Shaping a minibinder against S100-A8

We start with a 93-residue helical minibinder, modelled with its second helix lying across a largely hydrophobic face of the target, protein S100-A8 from Sorex. Its first and third helices touch the surface alongside. The structures and binding effects here are all model predictions, and experiments might show something different.

The target sequence: MLTDLENSLNTLIDVFHKYSLQKGNNHAVDKNDFKKLIDTECPKYTKSKDSNTWFKELDINSDGAVNFEEYLILLIKIGVIAHEQSHSE

The starting design: SEEEEAEELIKEVQKYLPKFAKIIKSVEEALKDMENDPDNSPTFIKLFRALVNFLKALRKEIEAKLAEAIKNFKAGDIDILKAILKILKLILN

The two are predicted to dock like this:
């Protein structure tokens, strides 16, 4: 039996893996995969910046990819932007 | 001492929890608007619902671990408190 935490985490991971490169056991979203993620899933809320700018802001460890932690930060930022748009728009 | 270190970590976690709660509320409110917008893909809605559920469940786990450490401090709680603080700082950057 999975907890609510485990179930929600698995869903987040499943979507991340849809866009991640799999080289051996490394899972990361490179710039091209990141653009696909943004263009496919988040186009409405990310137009304030192009995908390359988002990628550079999220690629905290500067390894040329976005890892799962950086992906979570993206989602939270989108949520804050969407909230601000509903209030100030 | 370990007890003094734990007290400092507990205070630090307690400082971040209200900020975390505010972020959860903001994202939860955004999800409600997103669910009513036909331009958002089903995958996007599924993803954001999972995010809200994850953050809410994570908050409950953090609060439970914090309460346990306050009541019955154990040596292993230092590592747990440090991990919690790292997670909160990552989320609230």
């Amino acid at each position: 039996m999975l907890t609510d935490l485990e179930n929600s985490l698995n869903t987040l991971i499943d979507v991340f893996h849809k866009y991640s490169l799999q080289k051996g056991n490394n899972h990361a979203v490179d710039k091209n995969d990141f653009k696909k993620l943004i263009d496919t899933e988040c186009p409405k809320y990310t137009k304030s910046k192009d995908s390359n700018t988002w990628f550079k802001e999220l690629d905290i460890n500067s390894d040329g990819a976005v890892n799962f932690e950086e992906y979570l930060i993206l989602l939270i930022k989108i949520g804050v932007i969407a909230h601000e748009q509903s209030h100030s728009e | 001492s370990e007890e003094e270190e734990a007290e400092e970590l507990i205070k630090e976690v307690q400082k971040y929890l209200p900020k975390f709660a505010k972020i959860i509320k903001s994202v939860e409110e955004a999800l409600k608007d997103m669910e009513n917008d036909p331009d958002n893909s089903p995958t996007f809605i599924k993803l954001f619902r999972a995010l809200v559920n994850f953050l809410k469940a994570l908050r409950k786990e953090i609060e439970a671990k914090l309460a346990e450490a306050i009541k019955n401090f154990k040596a292993g709680d230092i590592d747990i408190l440090k991990a919690i603080l790292k997670i909160l700082k990552l989320i609230l950057n």

The binder's second helix sets Phe44, Leu47, Phe48, Leu51 and Phe54 against a surface that includes the target's Leu9, Leu12, Tyr45, Leu75, Ile76 and Ile78. Its first helix follows the target's last helix from Gly79 to Ser86, and the connecting loop makes polar contacts with the target's Glu41, Lys44 and Tyr45.

The A30G/F44L mutant is predicted to outperform the starting design. Gly30 only grazes the target's Gly79, Ala82 and His83, where alanine packed. Leu44 keeps the target's Tyr45 but gives up the phenylalanine's contacts with Glu41, Cys42 and Ile78. Smaller side chains may let the helices settle differently, as the binder's Met34 now reaches the target's Ala82, though neither swap can be credited alone. This becomes the working design.

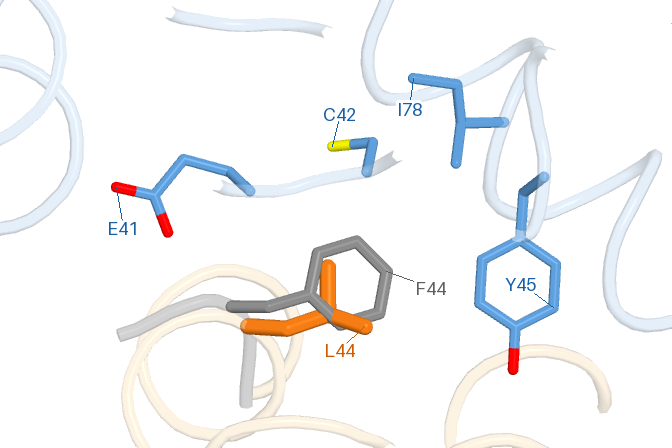
F44L beside target Glu41, Cys42, Tyr45 and Ile78, with the old side chain gray, the new one orange and the target's residues blue. In every panel, a dashed line is a polar contact in that particular model; the description keeps to bonds found in a majority of the models.

For V27M/N40D/A50Y, the prediction is greatly reduced binding. Previously Val27 touched the target's Ile76, Asn40 hydrogen-bonded to its Tyr45, and Ala50 sat against its Thr11 and Leu12. The mutant cannot be placed reliably, so there are no new contacts to interpret. Crowding by tyrosine is only one possibility.

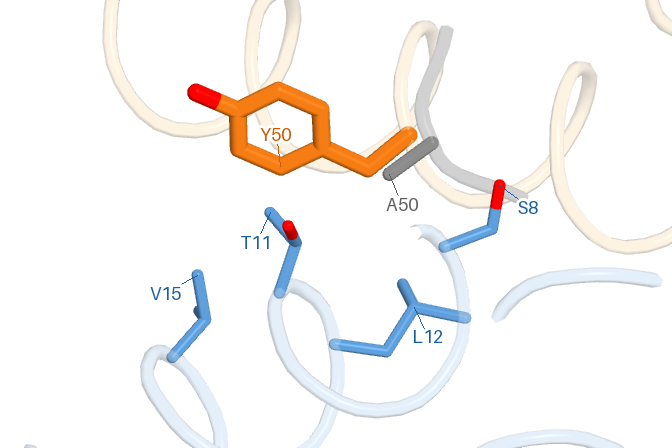
A50Y with target Ser8, Thr11, Leu12 and Val15.

With E29A, the binder is expected to hold the target about as strongly. Alanine rests against the target's His83 as glutamate did, suggesting that this contact needs no charge. We keep the working design.

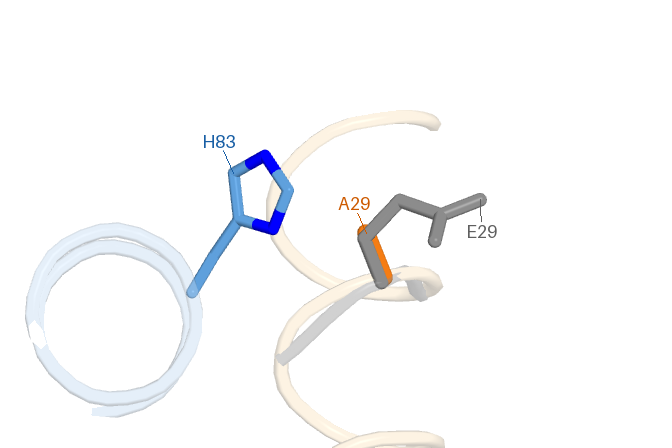
E29A with target His83.

In the model, F48M/A50M/N93S looks like a downgrade. Met48 retains the target's Leu75 but loses Ile78 and Gly79. Met50 meets the same target residues as alanine, and Ser93 brushes the target's Ile73 instead of Lys77. The binder also loses Asp39's salt bridge to target Lys44 and Phe54's backbone hydrogen bond to target Ser8, perhaps because a longer residue at 50 displaces the helix.

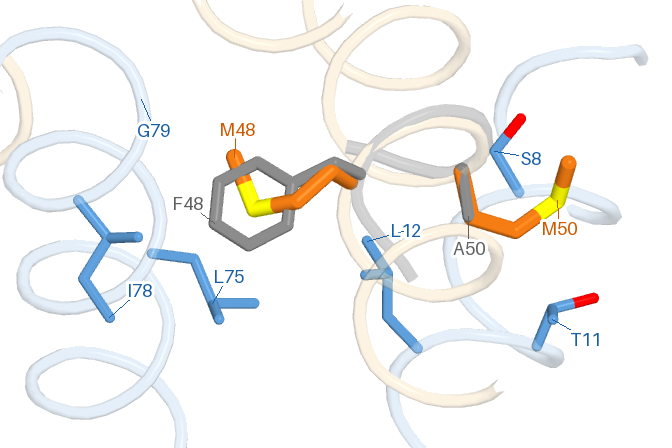
A50M and F48M with target Ser8, Thr11, Leu12, Leu75, Ile78 and Gly79.

The predicted binding of L51S/N53M parallels that of the working design. Serine gives up leucine's packing on the target's Leu75 and Ile76, while Met53 settles against its Asp4 and Ser8, where asparagine made little contact. A loss and a gain may cancel, or neither may matter much. The pair is left behind.

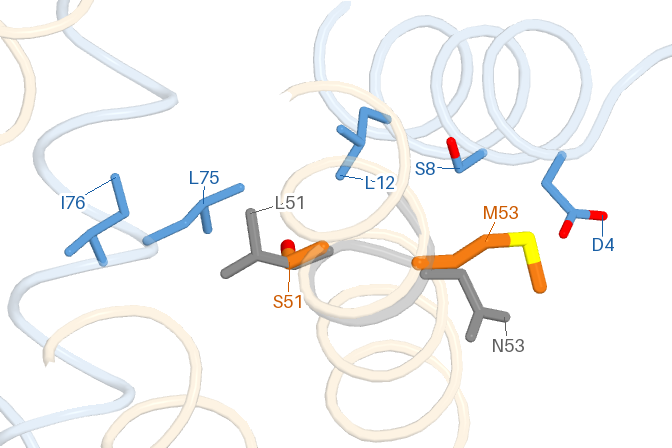
L51S and N53M with target Asp4, Ser8, Leu12, Leu75 and Ile76.

For D33Y, the computed result is enhanced binding. Aspartate touched and hydrogen-bonded to the target's Ser86. Tyrosine spreads over the target's Tyr45, Ala82, Gln85 and Ser86 and hydrogen-bonds to its Glu89, while the binder's Ser26 gains a hydrogen bond to target His83. A broad ring with a polar tip seems well suited to this partly polar surface, and it joins the working design.

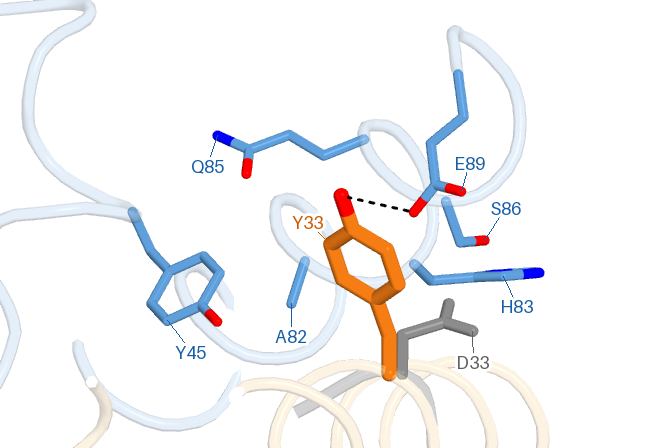
D33Y with target Tyr45, Ala82, His83, Gln85, Ser86 and Glu89.

Given F48M/F54V/I91L, the binder is predicted to bind more strongly. Met48 again keeps just the target's Leu75, and Leu91 touches its Ile76 as isoleucine did. Val54 covers the target's Leu5, Ser8, Leu9 and Leu12, though without the old backbone hydrogen bond. The binder's Asn53 now bonds to that serine, and its Leu44 reaches target Glu41 and Cys42, so the helix may seat better with less bulk. All three swaps go forward, including F48M, which earlier belonged to a losing mutant.

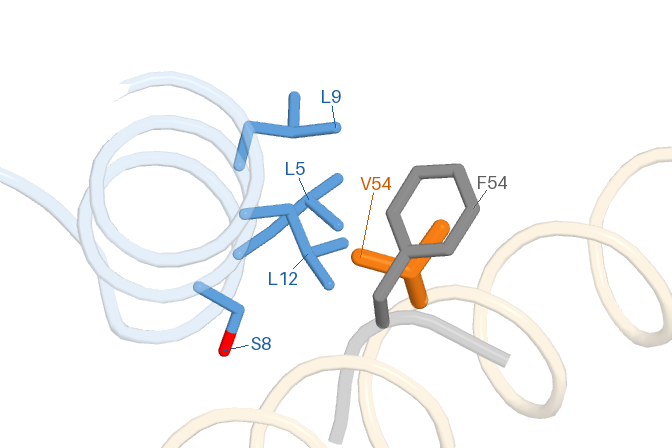
F54V with target Leu5, Ser8, Leu9 and Leu12.

Modelled together, Y33N/A50V/L51M look like a large downgrade. Asn33 hydrogen-bonds to the target's Ser86 and Ala82 backbone but loses Gln85 and Glu89. Val50 keeps alanine's partners, Met51 adds the target's Leu12 and Leu72, and the binder's Asn53 loses its hydrogen bond. The new contacts apparently cannot offset losing the ring, crowding position 50, or both.

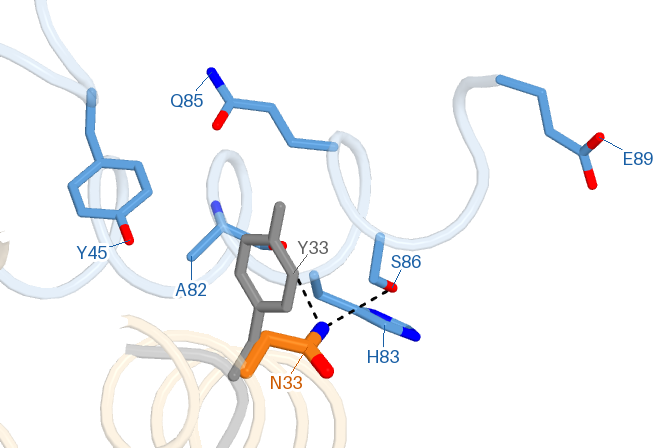
Y33N with target Tyr45, Ala82, His83, Gln85, Ser86 and Glu89.

The K46I mutant matches the working design in predicted binding. Lysine and isoleucine both merely skim the target's Thr11, so a hydrophobic side chain probably has little to bury here. Lysine stays.

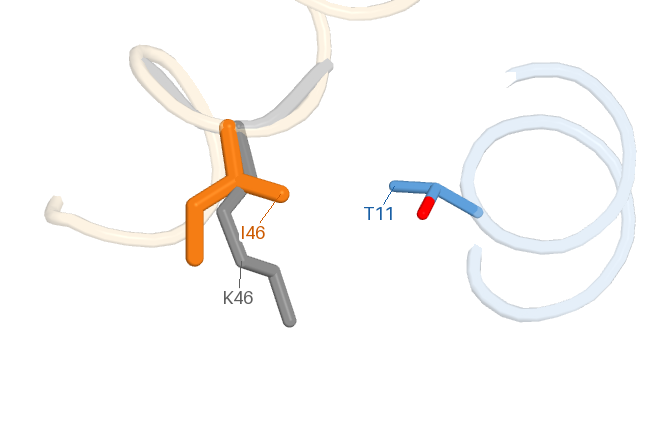
K46I with target Thr11.

For L51Y, the model reports essentially no effect on binding. Tyrosine keeps the target's Leu75 and Ile76, adds its Leu12 and Leu72, and hydrogen-bonds to the Leu72 backbone, while the binder's Leu55 loses target Ile76. With the earlier serine result, this suggests a tolerant position where extra contacts bring no clear reward. Leucine stays.

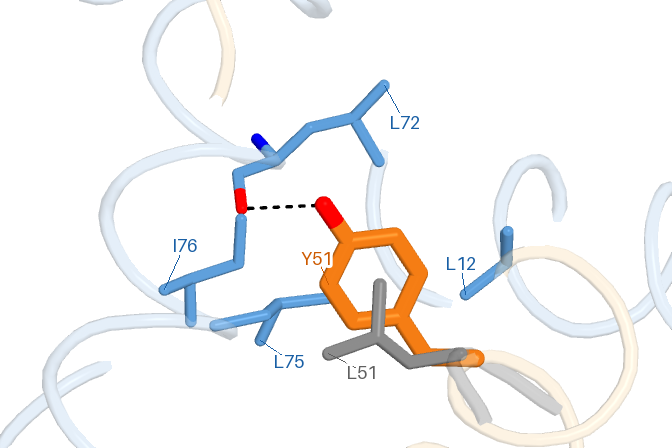
L51Y with target Leu12, Leu72, Leu75 and Ile76.

With A50V/L90M, we expect the binder to hold on less strongly. Valine meets the target's Ser8, Thr11 and Leu12 just as alanine does, while Met90 keeps the target's Glu69 but loses leucine's contact with Ile73. Either that lost hydrophobic contact or a branched side chain in a tight space could be responsible.

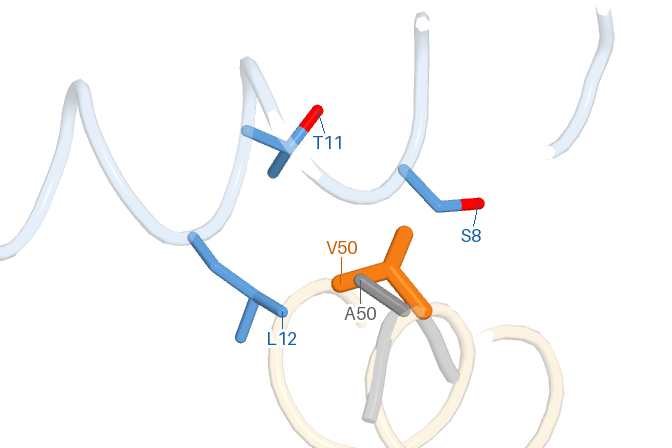
A50V with target Ser8, Thr11 and Leu12.

In the calculation, V54I looks like a wash. Isoleucine keeps the target's Leu5, Ser8 and Leu9 but loses Leu12, and the binder's Leu47 picks up target Thr11. Either branched side chain seems to suit this leucine-rich patch, and we keep valine.

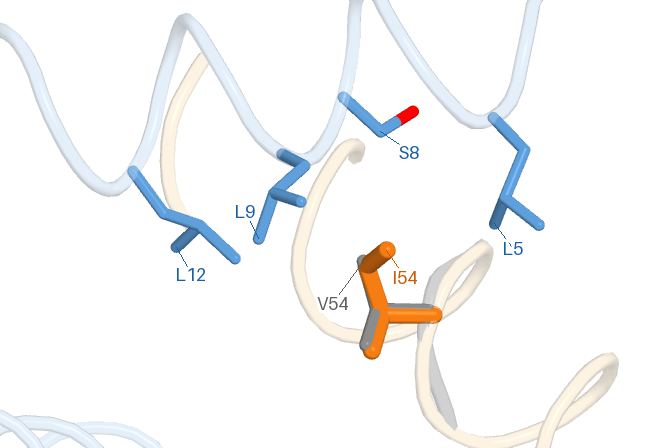
V54I with target Leu5, Ser8, Leu9 and Leu12.

The Y33L/D39K/A50D mutant is predicted to underperform the working design by a wide margin. Leu33 makes only glancing contact where tyrosine packed, and Lys39 forfeits the salt bridge to the target's Lys44, which now shares its charge. Asp50 hydrogen-bonds to the target's Ser8 and Thr11 but brings a charge against its hydrophobic Leu12. Any of these could contribute.

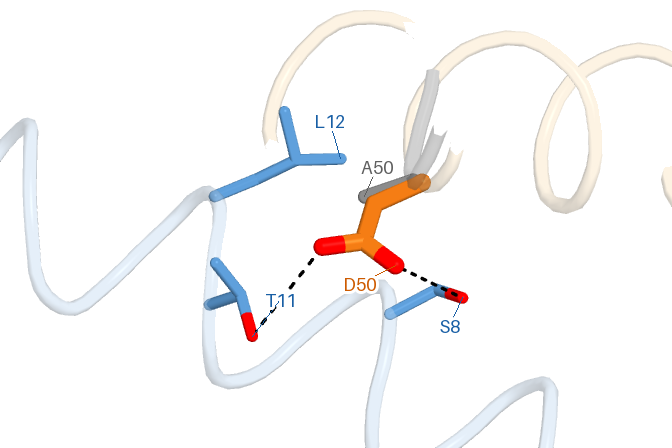
A50D with target Ser8, Thr11 and Leu12.

For Y33K/A50E, the prediction is sharply reduced binding. Of tyrosine's target partners, Lys33 keeps only Ser86, forming no salt bridge with Glu89. Glu50 adds a hydrogen bond to the target's Ser8 but again puts charge beside its Leu12. The binder's Ser26 and Val27 also lose packing on the target's last helix, suggesting a wider loosening.

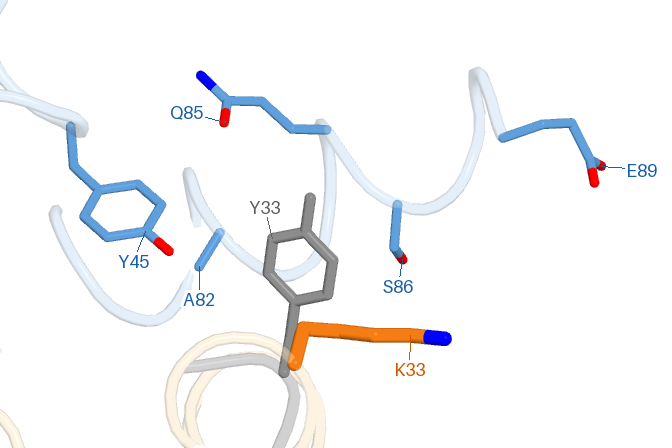
Y33K with target Tyr45, Ala82, Gln85, Ser86 and Glu89.

Carrying L44F/L47Q, the binder is expected to bind less strongly. The restored Phe44 keeps the target's Tyr45 and trades Glu41 and Cys42 for Ile78. Gln47 gains the target's Leu75 and a hydrogen bond to Tyr71 but leaves Leu12, and the binder's Tyr33 loses target Glu89. Burying a polar amide may be costly, or the returning ring may shift the fit.

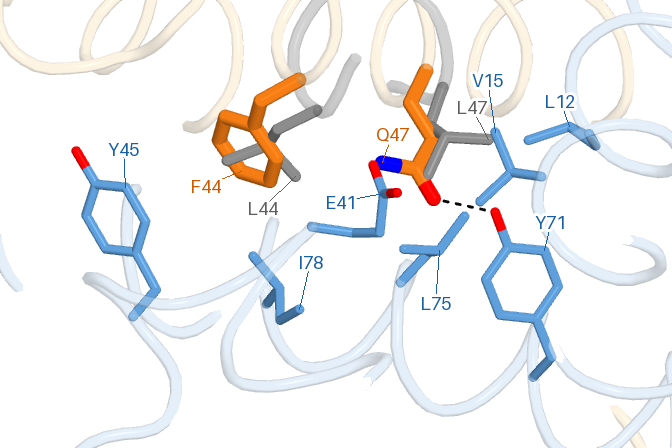
L47Q and L44F with target Leu12, Val15, Glu41, Tyr45, Tyr71, Leu75 and Ile78.

When modelled, T43K/N93E comes out as a downgrade. Threonine packed against the target's Val15 and Glu41, whereas lysine forms a salt bridge with Glu41 but sits near the target's positive Lys18. Glu93 loses the backbone hydrogen bond to target Lys77, and the binder's Asp39 and Ser41 lose their polar links. Repulsion and lost bonds plausibly outweigh the new bridge.

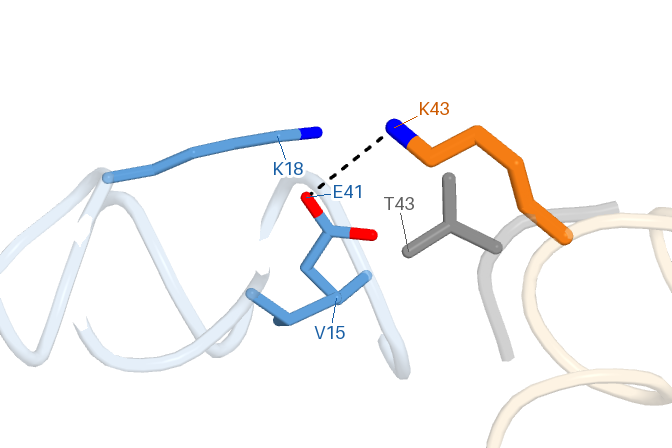
T43K with target Val15, Lys18 and Glu41.

The best design overall therefore carries A30G/D33Y/F44L/F48M/F54V/I91L. It is predicted to bind far better than the start, with a confidently modelled interface.

Its sequence: SEEEEAEELIKEVQKYLPKFAKIIKSVEEGLKYMENDPDNSPTLIKLMRALVNVLKALRKEIEAKLAEAIKNFKAGDIDILKAILKILKLLLN

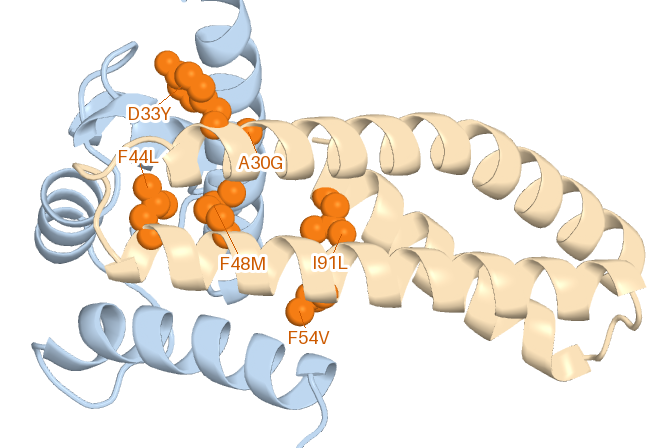
The whole final complex, with the target pale blue, the binder pale orange and side chains that differ from the start as orange spheres.

So what does this target want? The predictions favor tyrosine at binder position 33, covering the target's last helix and reaching its Glu89, the only gain traced to a single swap. Along the binder's second helix they favor moderately sized hydrophobic side chains: Leu44, Leu47, Met48, and valine or isoleucine at 54. The best design also has Gly30, Leu90 and Leu91, and keeps Asp37, Asp39, Asn40 and Ser41 facing the target's Glu41, Lys44 and Tyr45. Binder positions 29, 46 and 51 appear forgiving.

The predictions argue for leaving the binder's Ala50 small, since every mutant with a larger or charged residue there fares worse, although each also carries other swaps. With the same caveat, they discourage replacing Tyr33, putting glutamine at 47, and placing lysine at 39 or 43, near the target's own lysines.